Designing an antibody Fv against a fimbrial adhesion domain

The target is a fimbrial-type adhesion domain-containing protein from the Burkholderia cepacia complex.

Target sequence: MNVYATLSDVANQANEGTILSALPGSTSRGIGLQIYRQGSETPLHFGPDSAVKGNKNQWLAGTVTDASLSIPLVARYVKTAETFTPGSLDAGATFTFSYQ

Starting Fv, numbered sequentially along each chain: VH: QVQLQQSDAELVKPGASVKISCKASGYTSTSSKMHWVKQKPEQGLEWIGYINIALGYTKYNEKFKGKATLTADKSSSTAYMQLNSLTSEDSAVYFCKMGNYDYWGQGTTLTVSS VL: DIVMTQSQKFMSTSLGNRVSVTCKASQNVKDRLAWFQQKPGQSPKTLIYSASSRHSGVPDRFTGSGSGTDFTLTINNVQSEDLAEYFCQQDYSGPPTFGGGTKLEIK

The predicted pose of the binder on its target:
């Protein structure tokens, strides 16, 4: 059974890019977060909150052959175009799984 | 296949409160948002808000803040919408919907009459 | 809030014909546009998401097109079971909002 995933940006429902939006209360500027699959040099794109087959920016997470599936991910900071201001960055993403 | 089973139709008096349930069953993601939508006869659809069942995070249409309260029971995969201070304007069919496009419940008819 | 306008409230056609249901957004919603079908006495069902992608099990005769502000749902080879009301919805910005609906009648 193939497991597909879509990441959705909690703070911005329309985000289909690679940089998470800051949640209210964040104080930093000029820095963002990107999510990578471990070993990938290409950050994941966010998509709509849906399990539909072929959802935008949906990716194959793996194949379930036993009781669990491991999906290693890496979060990295990225410099954005805005002038850097140090501070807190609070951001969130949710997963939606589609079993195909 | 996911199924969304909503609670039965309600007939209530003005000023009362009602709590409508939506139970998700079948093979599905537990991280999806559960949306609530209002439909009055011969009128359009209005989005009320959503709850992320796993996280409890909610978002409301400003029009329905104070009118609707969204909660969930993660262990039973059930979402709830409470509607307060009911008036005849709240008489409608209310749908739950999983995710942006995935599945719709069968609807719960609410009738508010004196 | 983004206003979604379906200018035709009611349409009538014959079996086998092609019909087009239009939807206009008050602001650019890119491709974050879905189409729903609601048959009499039933809950809505998703036909199209992301402007042009068919939901699972939707026949090929339903196609979605457009982007930005102008969107079209085209039903080719209209069948008797297509008797329904069709709604568009944006989920790009603010509260998701729906068009007023277009009722399709089949002669």
């Amino acid at each position: 059974m193939n497991v597909y995933a879509t990441l959705s940006d909690v703070a911005n429902q329309a985000n289909e890019g690679t940089i998470l939006s800051a949640l209210p209360g964040s104080t930093s500027r000029g820095i963002g977060l990107q999510i990578y699959r471990q070993g990938s040099e290409t950050p994941l794109h966010f998509g709509p909150d849906s399990a539909v087959k072929g959802n935008k920016n949906q990716w194959l997470a793996g194949t379930v052959t036993d009781a669990s599936l491991s999906i290693p991910l890496v979060a990295r900071y990225v410099k954005t175009a805005e002038t850097f201001t140090p501070g807190s960055l609070d951001a969130g993403a949710t997963f939606t799984f589609s079993y195909q | 296949q996911v199924q969304l089973q909503q609670s039965d139709a309600e007939l209530v008096k003005p000023g009362a409160s009602v709590k409508i349930s939506c139970k998700a069953s079948g093979y599905t993601s537990t991280s999806s948002k559960m949306h609530w939508v209002k439909q009055k006869p011969e009128q359009g659809l209005e989005w009320i808000g959503y709850i992320n069942i796993a996280l409890g995070y909610t978002k409301y249409n400003e029009k329905f803040k104070g009118k609707a309260t969204l909660t969930a029971d993660k262990s039973s995969s059930t979402a709830y919408m409470q509607l307060n201070s009911l008036t005849s304007e709240d008489s409608a069919v209310y749908f739950c919907k999983m995710g942006n496009y995935d599945y719709w419940g069968q609807g719960t008819t609410l009738t508010v009459s004196s | 809030d983004i206003v979604m306008t379906q200018s035709q409230k009611f349409m009538s056609t014959s079996l086998g014909n092609r019909v087009s249901v239009t939807c206009k957004a008050s602001q650019n919603v890119k491709d974050r546009l879905a189409w729903f079908q609601q048959k009499p006495g039933q809950s809505p069902k998703t036909l199209i998401y992301s402007a042009s992608s068919r939901h699972s099990g939707v026949p090929d005769r339903f196609t979605g097109s457009g982007s930005g502000t102008d969107f079209t749902l085209t039903i080719n080879n209209v069948q008797s079971e297509d008797l329904a009301e069709y709604f568009c919805q944006q989920d790009y910005s603010g509260p998701p909002t729906f068009g007023g609906g277009t009722k399709l009648e089949i002669k």

All structures and binding effects described here are inferred by computation, not observed in experiments.

The first step is light H55Y, in CDR-L2, where the histidine rests against the target's Val52. One would expect this variant to bind about as tightly as the starting design. Tyrosine covers the same valine, and although neighboring contacts rearrange, either ring seems adequate here. The starting design remains the parent sequence, the best so far, on which the next substitution is made.

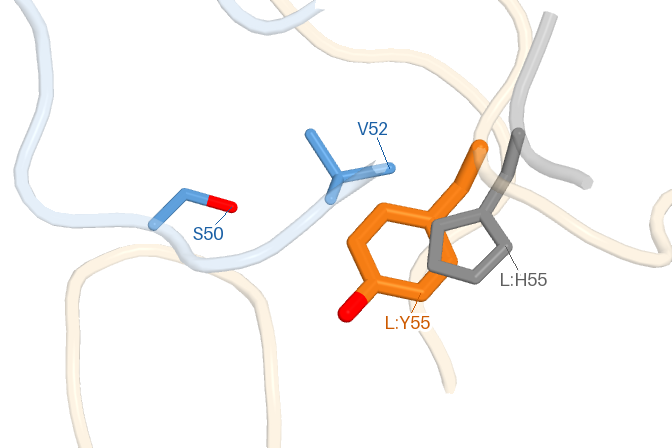
Light H55Y beside target Ser50 and Val52, with the old side chain gray, the new one orange and target residues blue. Only one of the repeated predictions is pictured each time, with dashes for its possible hydrogen bonds; the discussion ignores those that don't recur across predictions.

Next comes heavy S31G in CDR-H1, where the serine hydrogen-bonds to the backbone of target Phe95. The substitution seems inconsequential for predicted binding. Glycine only grazes target Asp49, Thr94 and Phe95, so the serine's hydrogen bond is probably worth little. The parent sequence is kept.

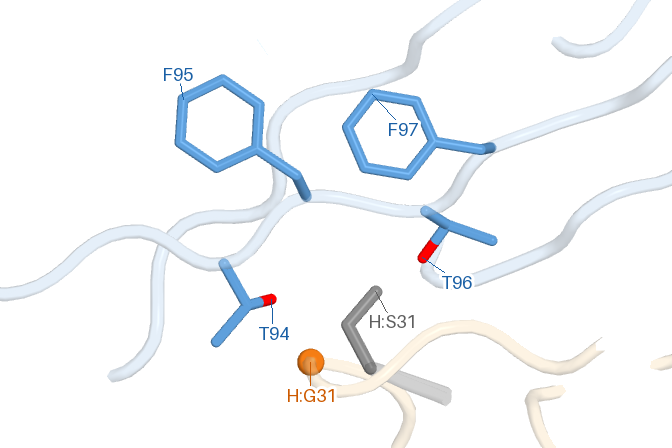
Heavy S31G with target Thr94, Phe95, Thr96 and Phe97.

The third step combines heavy S31F, at that same serine, with heavy Y101H in CDR-H3, whose tyrosine lies against target Pro48, Ser50 and Val52. The sequence containing both is predicted to bind far more loosely and is dropped. No reliable pose emerges. Phenylalanine may crowd the target strand, or the smaller, more polar histidine may cover the tyrosine's patch poorly, but the effects cannot be separated.

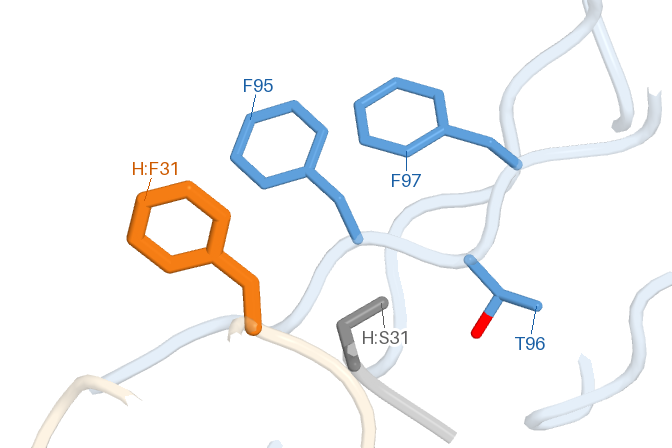
Heavy S31F with target Phe95, Thr96 and Phe97.

The fourth step pairs heavy N52I in CDR-H2 with light K30R in CDR-L1. The asparagine only brushes target Thr94, and the lysine has no lasting contact. In the model, the pair renders the binder stickier, giving a new parent sequence. Heavy Ile52 settles against target Val10 and Thr94, while light Arg30 still makes no regular contact. Added nonpolar packing is a plausible reason, though neither substitution is tested alone.

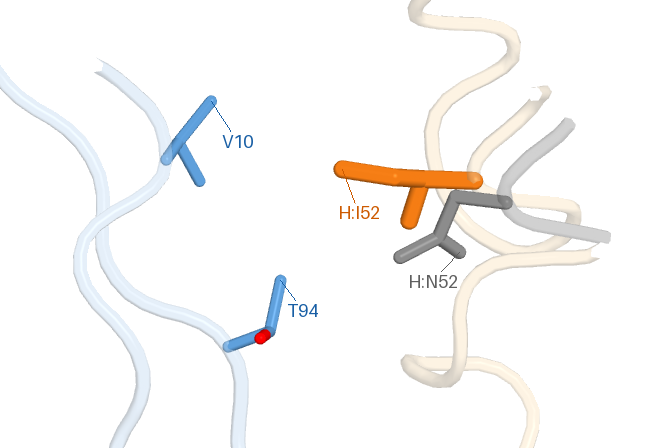
Heavy N52I with target Val10 and Thr94.

Heavy L55Y then replaces a CDR-H2 leucine that has no consistent contact with the target. The predicted outcome is an improvement, and the substitution joins the parent sequence. The tyrosine makes no consistent contact at this stage either, so the contacts do not explain the gain.

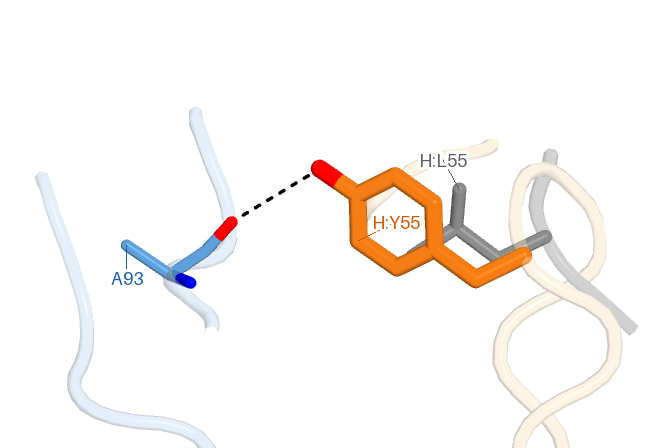
Heavy L55Y with target Ala93.

The sixth step makes heavy I52D and heavy N100P. The isoleucine packs against target Val10, while the asparagine, in CDR-H3, leans on target Asp49 and shares a backbone-to-backbone hydrogen bond with it. The prediction for this pair is strongly unfavorable, and it is discarded. The pose shifts, the backbone bond disappears, and contacts with target Gln13, Ala14 and Val52 are lost. Proline has no backbone NH to donate, and aspartate puts charge near a nonpolar valine, so either could be responsible.

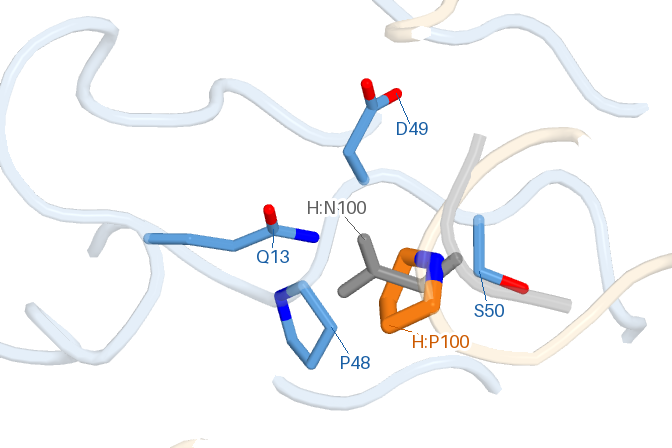
Heavy N100P with target Gln13, Pro48, Asp49 and Ser50.

Heavy N100I changes that asparagine alone, again at its contact with target Asp49. One would expect this variant to bind more weakly than the parent sequence, which stays. Isoleucine keeps the backbone bond but no longer packs on Asp49, and heavy Lys33 loses its own backbone bond to that residue. New contacts elsewhere do not compensate. A branched, nonpolar side chain probably fits poorly beside this acidic residue.

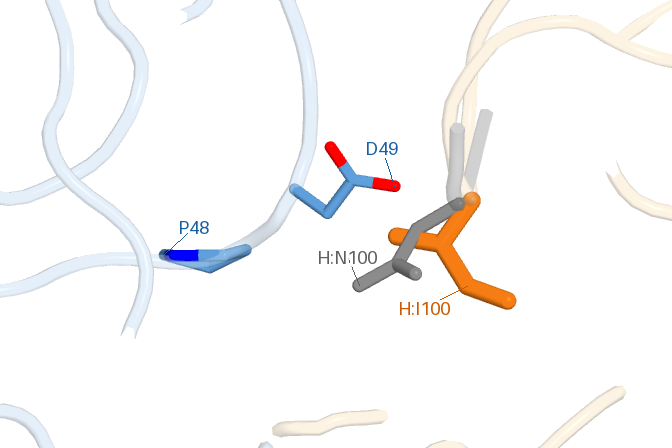
Heavy N100I with target Pro48 and Asp49.

The eighth step brings heavy S32Y and heavy D102E. The CDR-H1 serine lightly touches target Asp49, Thr94 and Thr96. The CDR-H3 aspartate sits against target Ser50 and Ala51, hydrogen-bonding to the serine and to the alanine's backbone. The pair seems very unfavorable to predicted binding and is not kept. The model finds no dependable pose. Both side chains grow, so crowding or misplaced hydrogen-bonding groups are possible causes.

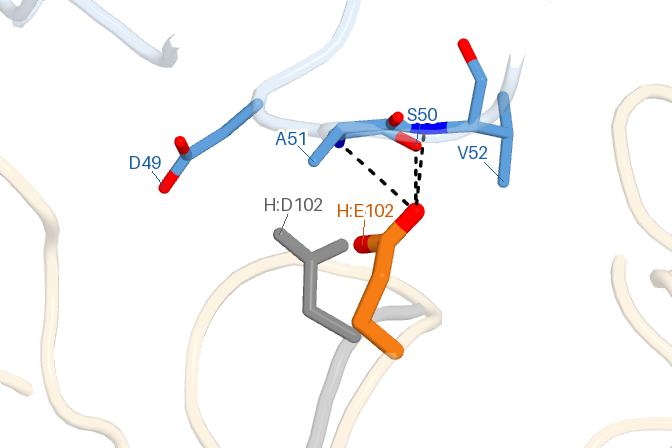
Heavy D102E with target Asp49, Ser50, Ala51 and Val52.

The ninth step is light R32K with light Y49W. The CDR-L1 arginine forms a salt bridge with target Glu16, hydrogen-bonds to the backbone of Gln13 and rests on Pro48. The framework tyrosine covers target Val52 and hydrogen-bonds to the backbone of Lys53. The sequence containing both is predicted to bind much more loosely and is set aside. No trustworthy pose is found. Lysine keeps the charge but lacks arginine's broad guanidinium group, while tryptophan adds bulk and lacks the hydroxyl. Either change might be too much.

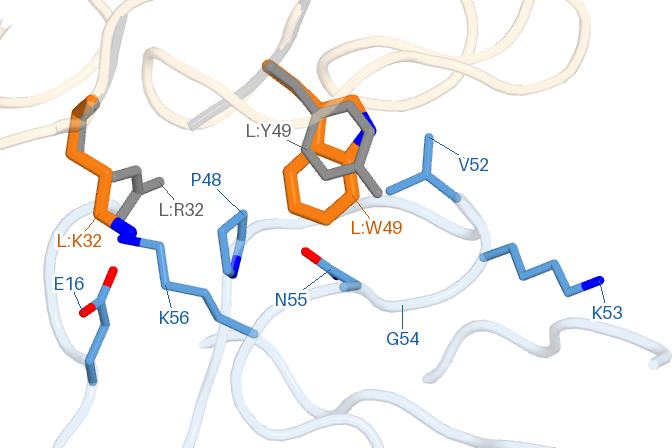
Light R32K and Y49W laid onto the parent pose, with target Glu16, Pro48 and Val52 through Lys56.

Light Y49D alters only that tyrosine, the partner of target Val52 and Lys53. In the model it renders the binder far less sticky, so the parent sequence stands. The aspartate scarcely reaches Val52 and makes no bond to Lys53, and heavy Tyr101 also loses its hold on Val52. The two tyrosines probably enclose this valine together, a job for which a short, charged side chain is ill suited.

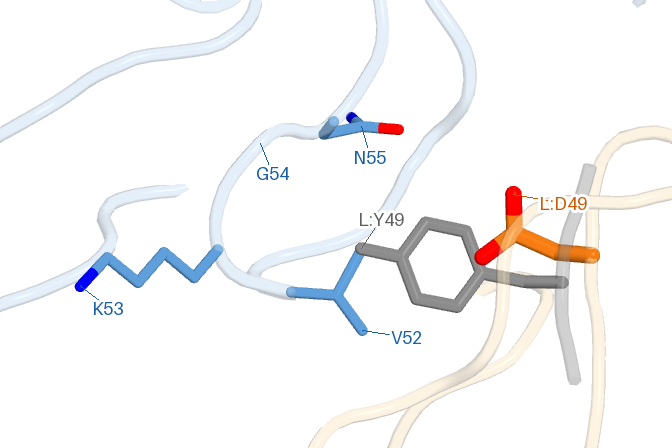
Light Y49D with target Val52, Lys53, Gly54 and Asn55.

The eleventh step changes both tyrosines around target Val52, with heavy Y101F and light Y49R. The heavy one also touches target Pro48 and Ser50, and the light one bonds to Lys53. The predicted outcome is a large loss, and neither substitution is retained. No pose can be assigned with confidence. Arginine may be a poor partner for the valine, but a role for the missing heavy-chain hydroxyl cannot be excluded.

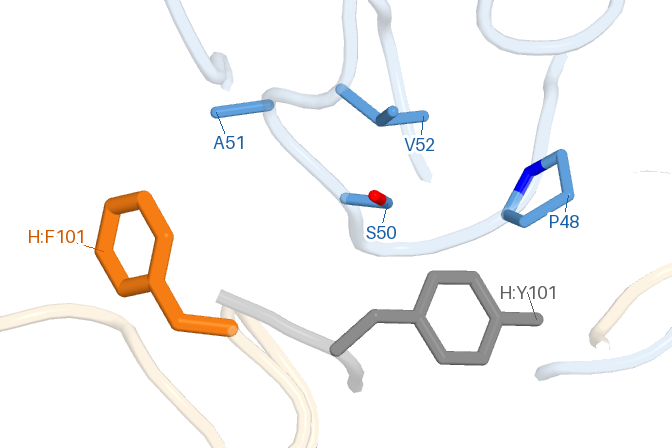
Heavy Y101F with target Pro48, Ser50, Ala51 and Val52.

The twelfth step makes heavy K33S and heavy I52V. The CDR-H1 lysine lies against target Asp49 and bonds to it through its own backbone, and the isoleucine rests on target Val10. The prediction is favorable, and both enter the parent sequence. Heavy Ser33 keeps the backbone bond and adds side-chain hydrogen bonds to target Gln13 and Asp49, while heavy Val52 only skims target Val10 and Thr94. Heavy His35 and Tyr50 now engage Gln13, and Tyr50 bonds to the backbone of Val10, though heavy Ser31 and light Tyr92 and Gly94 lose contacts. The smaller side chains may together let the heavy chain close around Gln13.

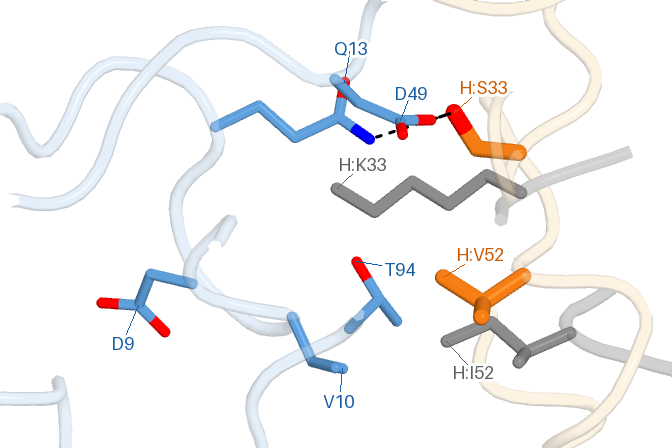
Heavy K33S and I52V with target Asp9, Val10, Gln13, Asp49 and Thr94.

Light H55Y returns in this new setting, where the histidine only just reaches target Val52. One would expect the variant to bind about as tightly as the parent sequence, which is kept. The tyrosine packs on the valine, but heavy Tyr101 lets go of it, suggesting that one contact is simply traded for another.

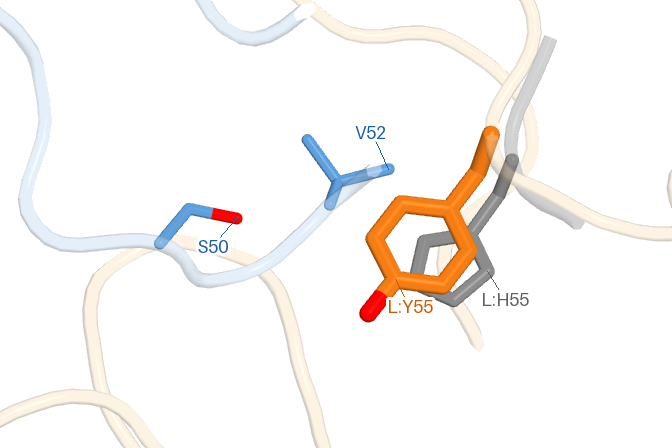
Light H55Y with target Ser50 and Val52.

The fourteenth step joins light H55Y, again at the edge of target Val52, to heavy T58A, at a CDR-H2 threonine with no regular target contact. The pair seems to make little difference to predicted binding and is not adopted. The trade at Val52 recurs, the alanine makes no lasting contact, and heavy Tyr57 exchanges target Ala11 for Pro24. These shifts may roughly cancel.

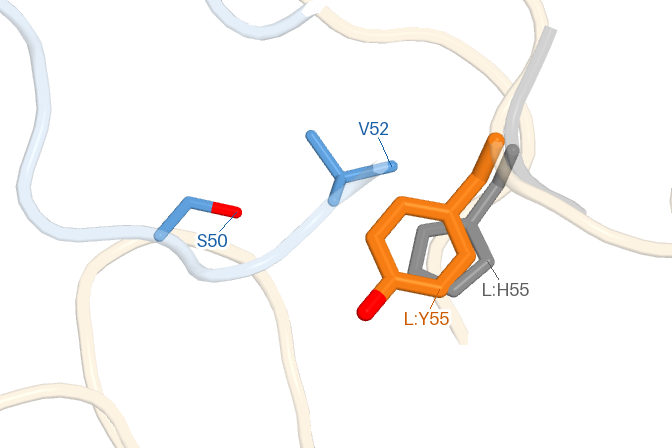
Light H55Y with target Ser50 and Val52.

Heavy S33G removes the side chain that hydrogen-bonds to target Gln13 and Asp49. The sequence containing it is predicted to bind far more loosely and is rejected. No credible pose remains. The lost bonds probably matter, but lysine held a pose without them, so glycine's flexibility or its lack of any side chain may also unsettle the loop.

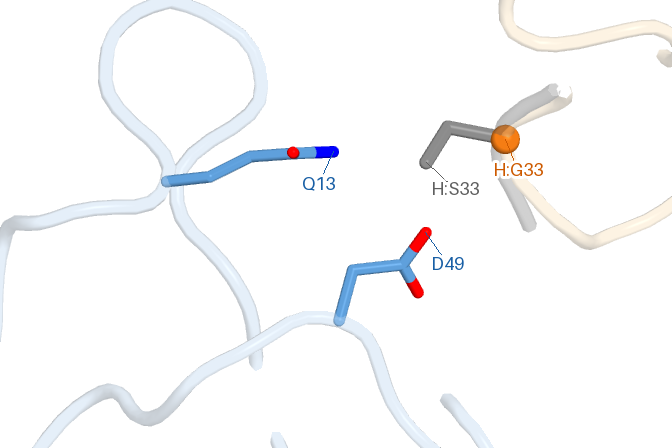
Heavy S33G laid onto the parent pose, with target Gln13 and Asp49.

The sixteenth step tests heavy T58A alone, at the threonine that has no stable hold on the target. In the model it leaves the binder about as sticky as before, and the parent sequence is unchanged. Alanine makes no stable contact either. Heavy Tyr55 gains a hydrogen bond to target Asp90 and heavy Tyr57 reaches Pro24, apparently to little effect.

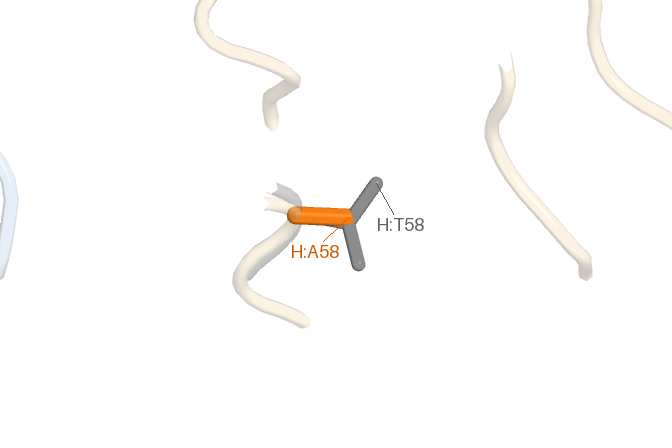
Heavy T58A, with no target residue close enough to be drawn.

The best design overall is the one from the twelfth step, carrying heavy K33S, N52V and L55Y and light K30R. It is predicted to bind far better than the starting design, with a confidently modelled interface.

Final sequence: VH: QVQLQQSDAELVKPGASVKISCKASGYTSTSSSMHWVKQKPEQGLEWIGYIVIAYGYTKYNEKFKGKATLTADKSSSTAYMQLNSLTSEDSAVYFCKMGNYDYWGQGTTLTVSS VL: DIVMTQSQKFMSTSLGNRVSVTCKASQNVRDRLAWFQQKPGQSPKTLIYSASSRHSGVPDRFTGSGSGTDFTLTINNVQSEDLAEYFCQQDYSGPPTFGGGTKLEIK

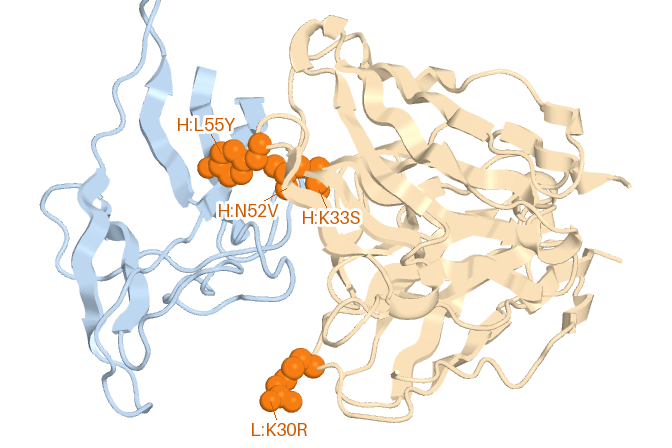
The whole final complex, with the target pale blue, the binder pale orange and side chains that differ from the start as orange spheres.

The predictions favor a binder that grips the target loop from Pro48 to Lys53 together with nearby Gln13. At target Asp49 and Gln13, they favor small polar side chains, heavy Ser33 and Asn100, with their backbone hydrogen bonds intact and support from heavy His35 and Tyr50. Around target Val52 they favor aromatic cover from light Tyr49 and heavy Tyr101. Heavy Asp102 at target Ser50 and Ala51, and light Arg32 at target Glu16, are best left in place, though each was changed only as part of a pair.

Near target Val10, the favored designs have a modest nonpolar residue at heavy 52 and tyrosine at heavy 55, which packs on that valine in the final model. Glycine at heavy 31, alanine at heavy 58 and tyrosine at light 55 are tolerated without predicted gain. The clearest things to avoid are glycine at heavy 33, isoleucine at heavy 100 and aspartate at light 49. The paired substitutions also advise caution with proline at heavy 100, charge at heavy 52, bulky rings at heavy 31 and 32, and even conservative swaps at the main contacts.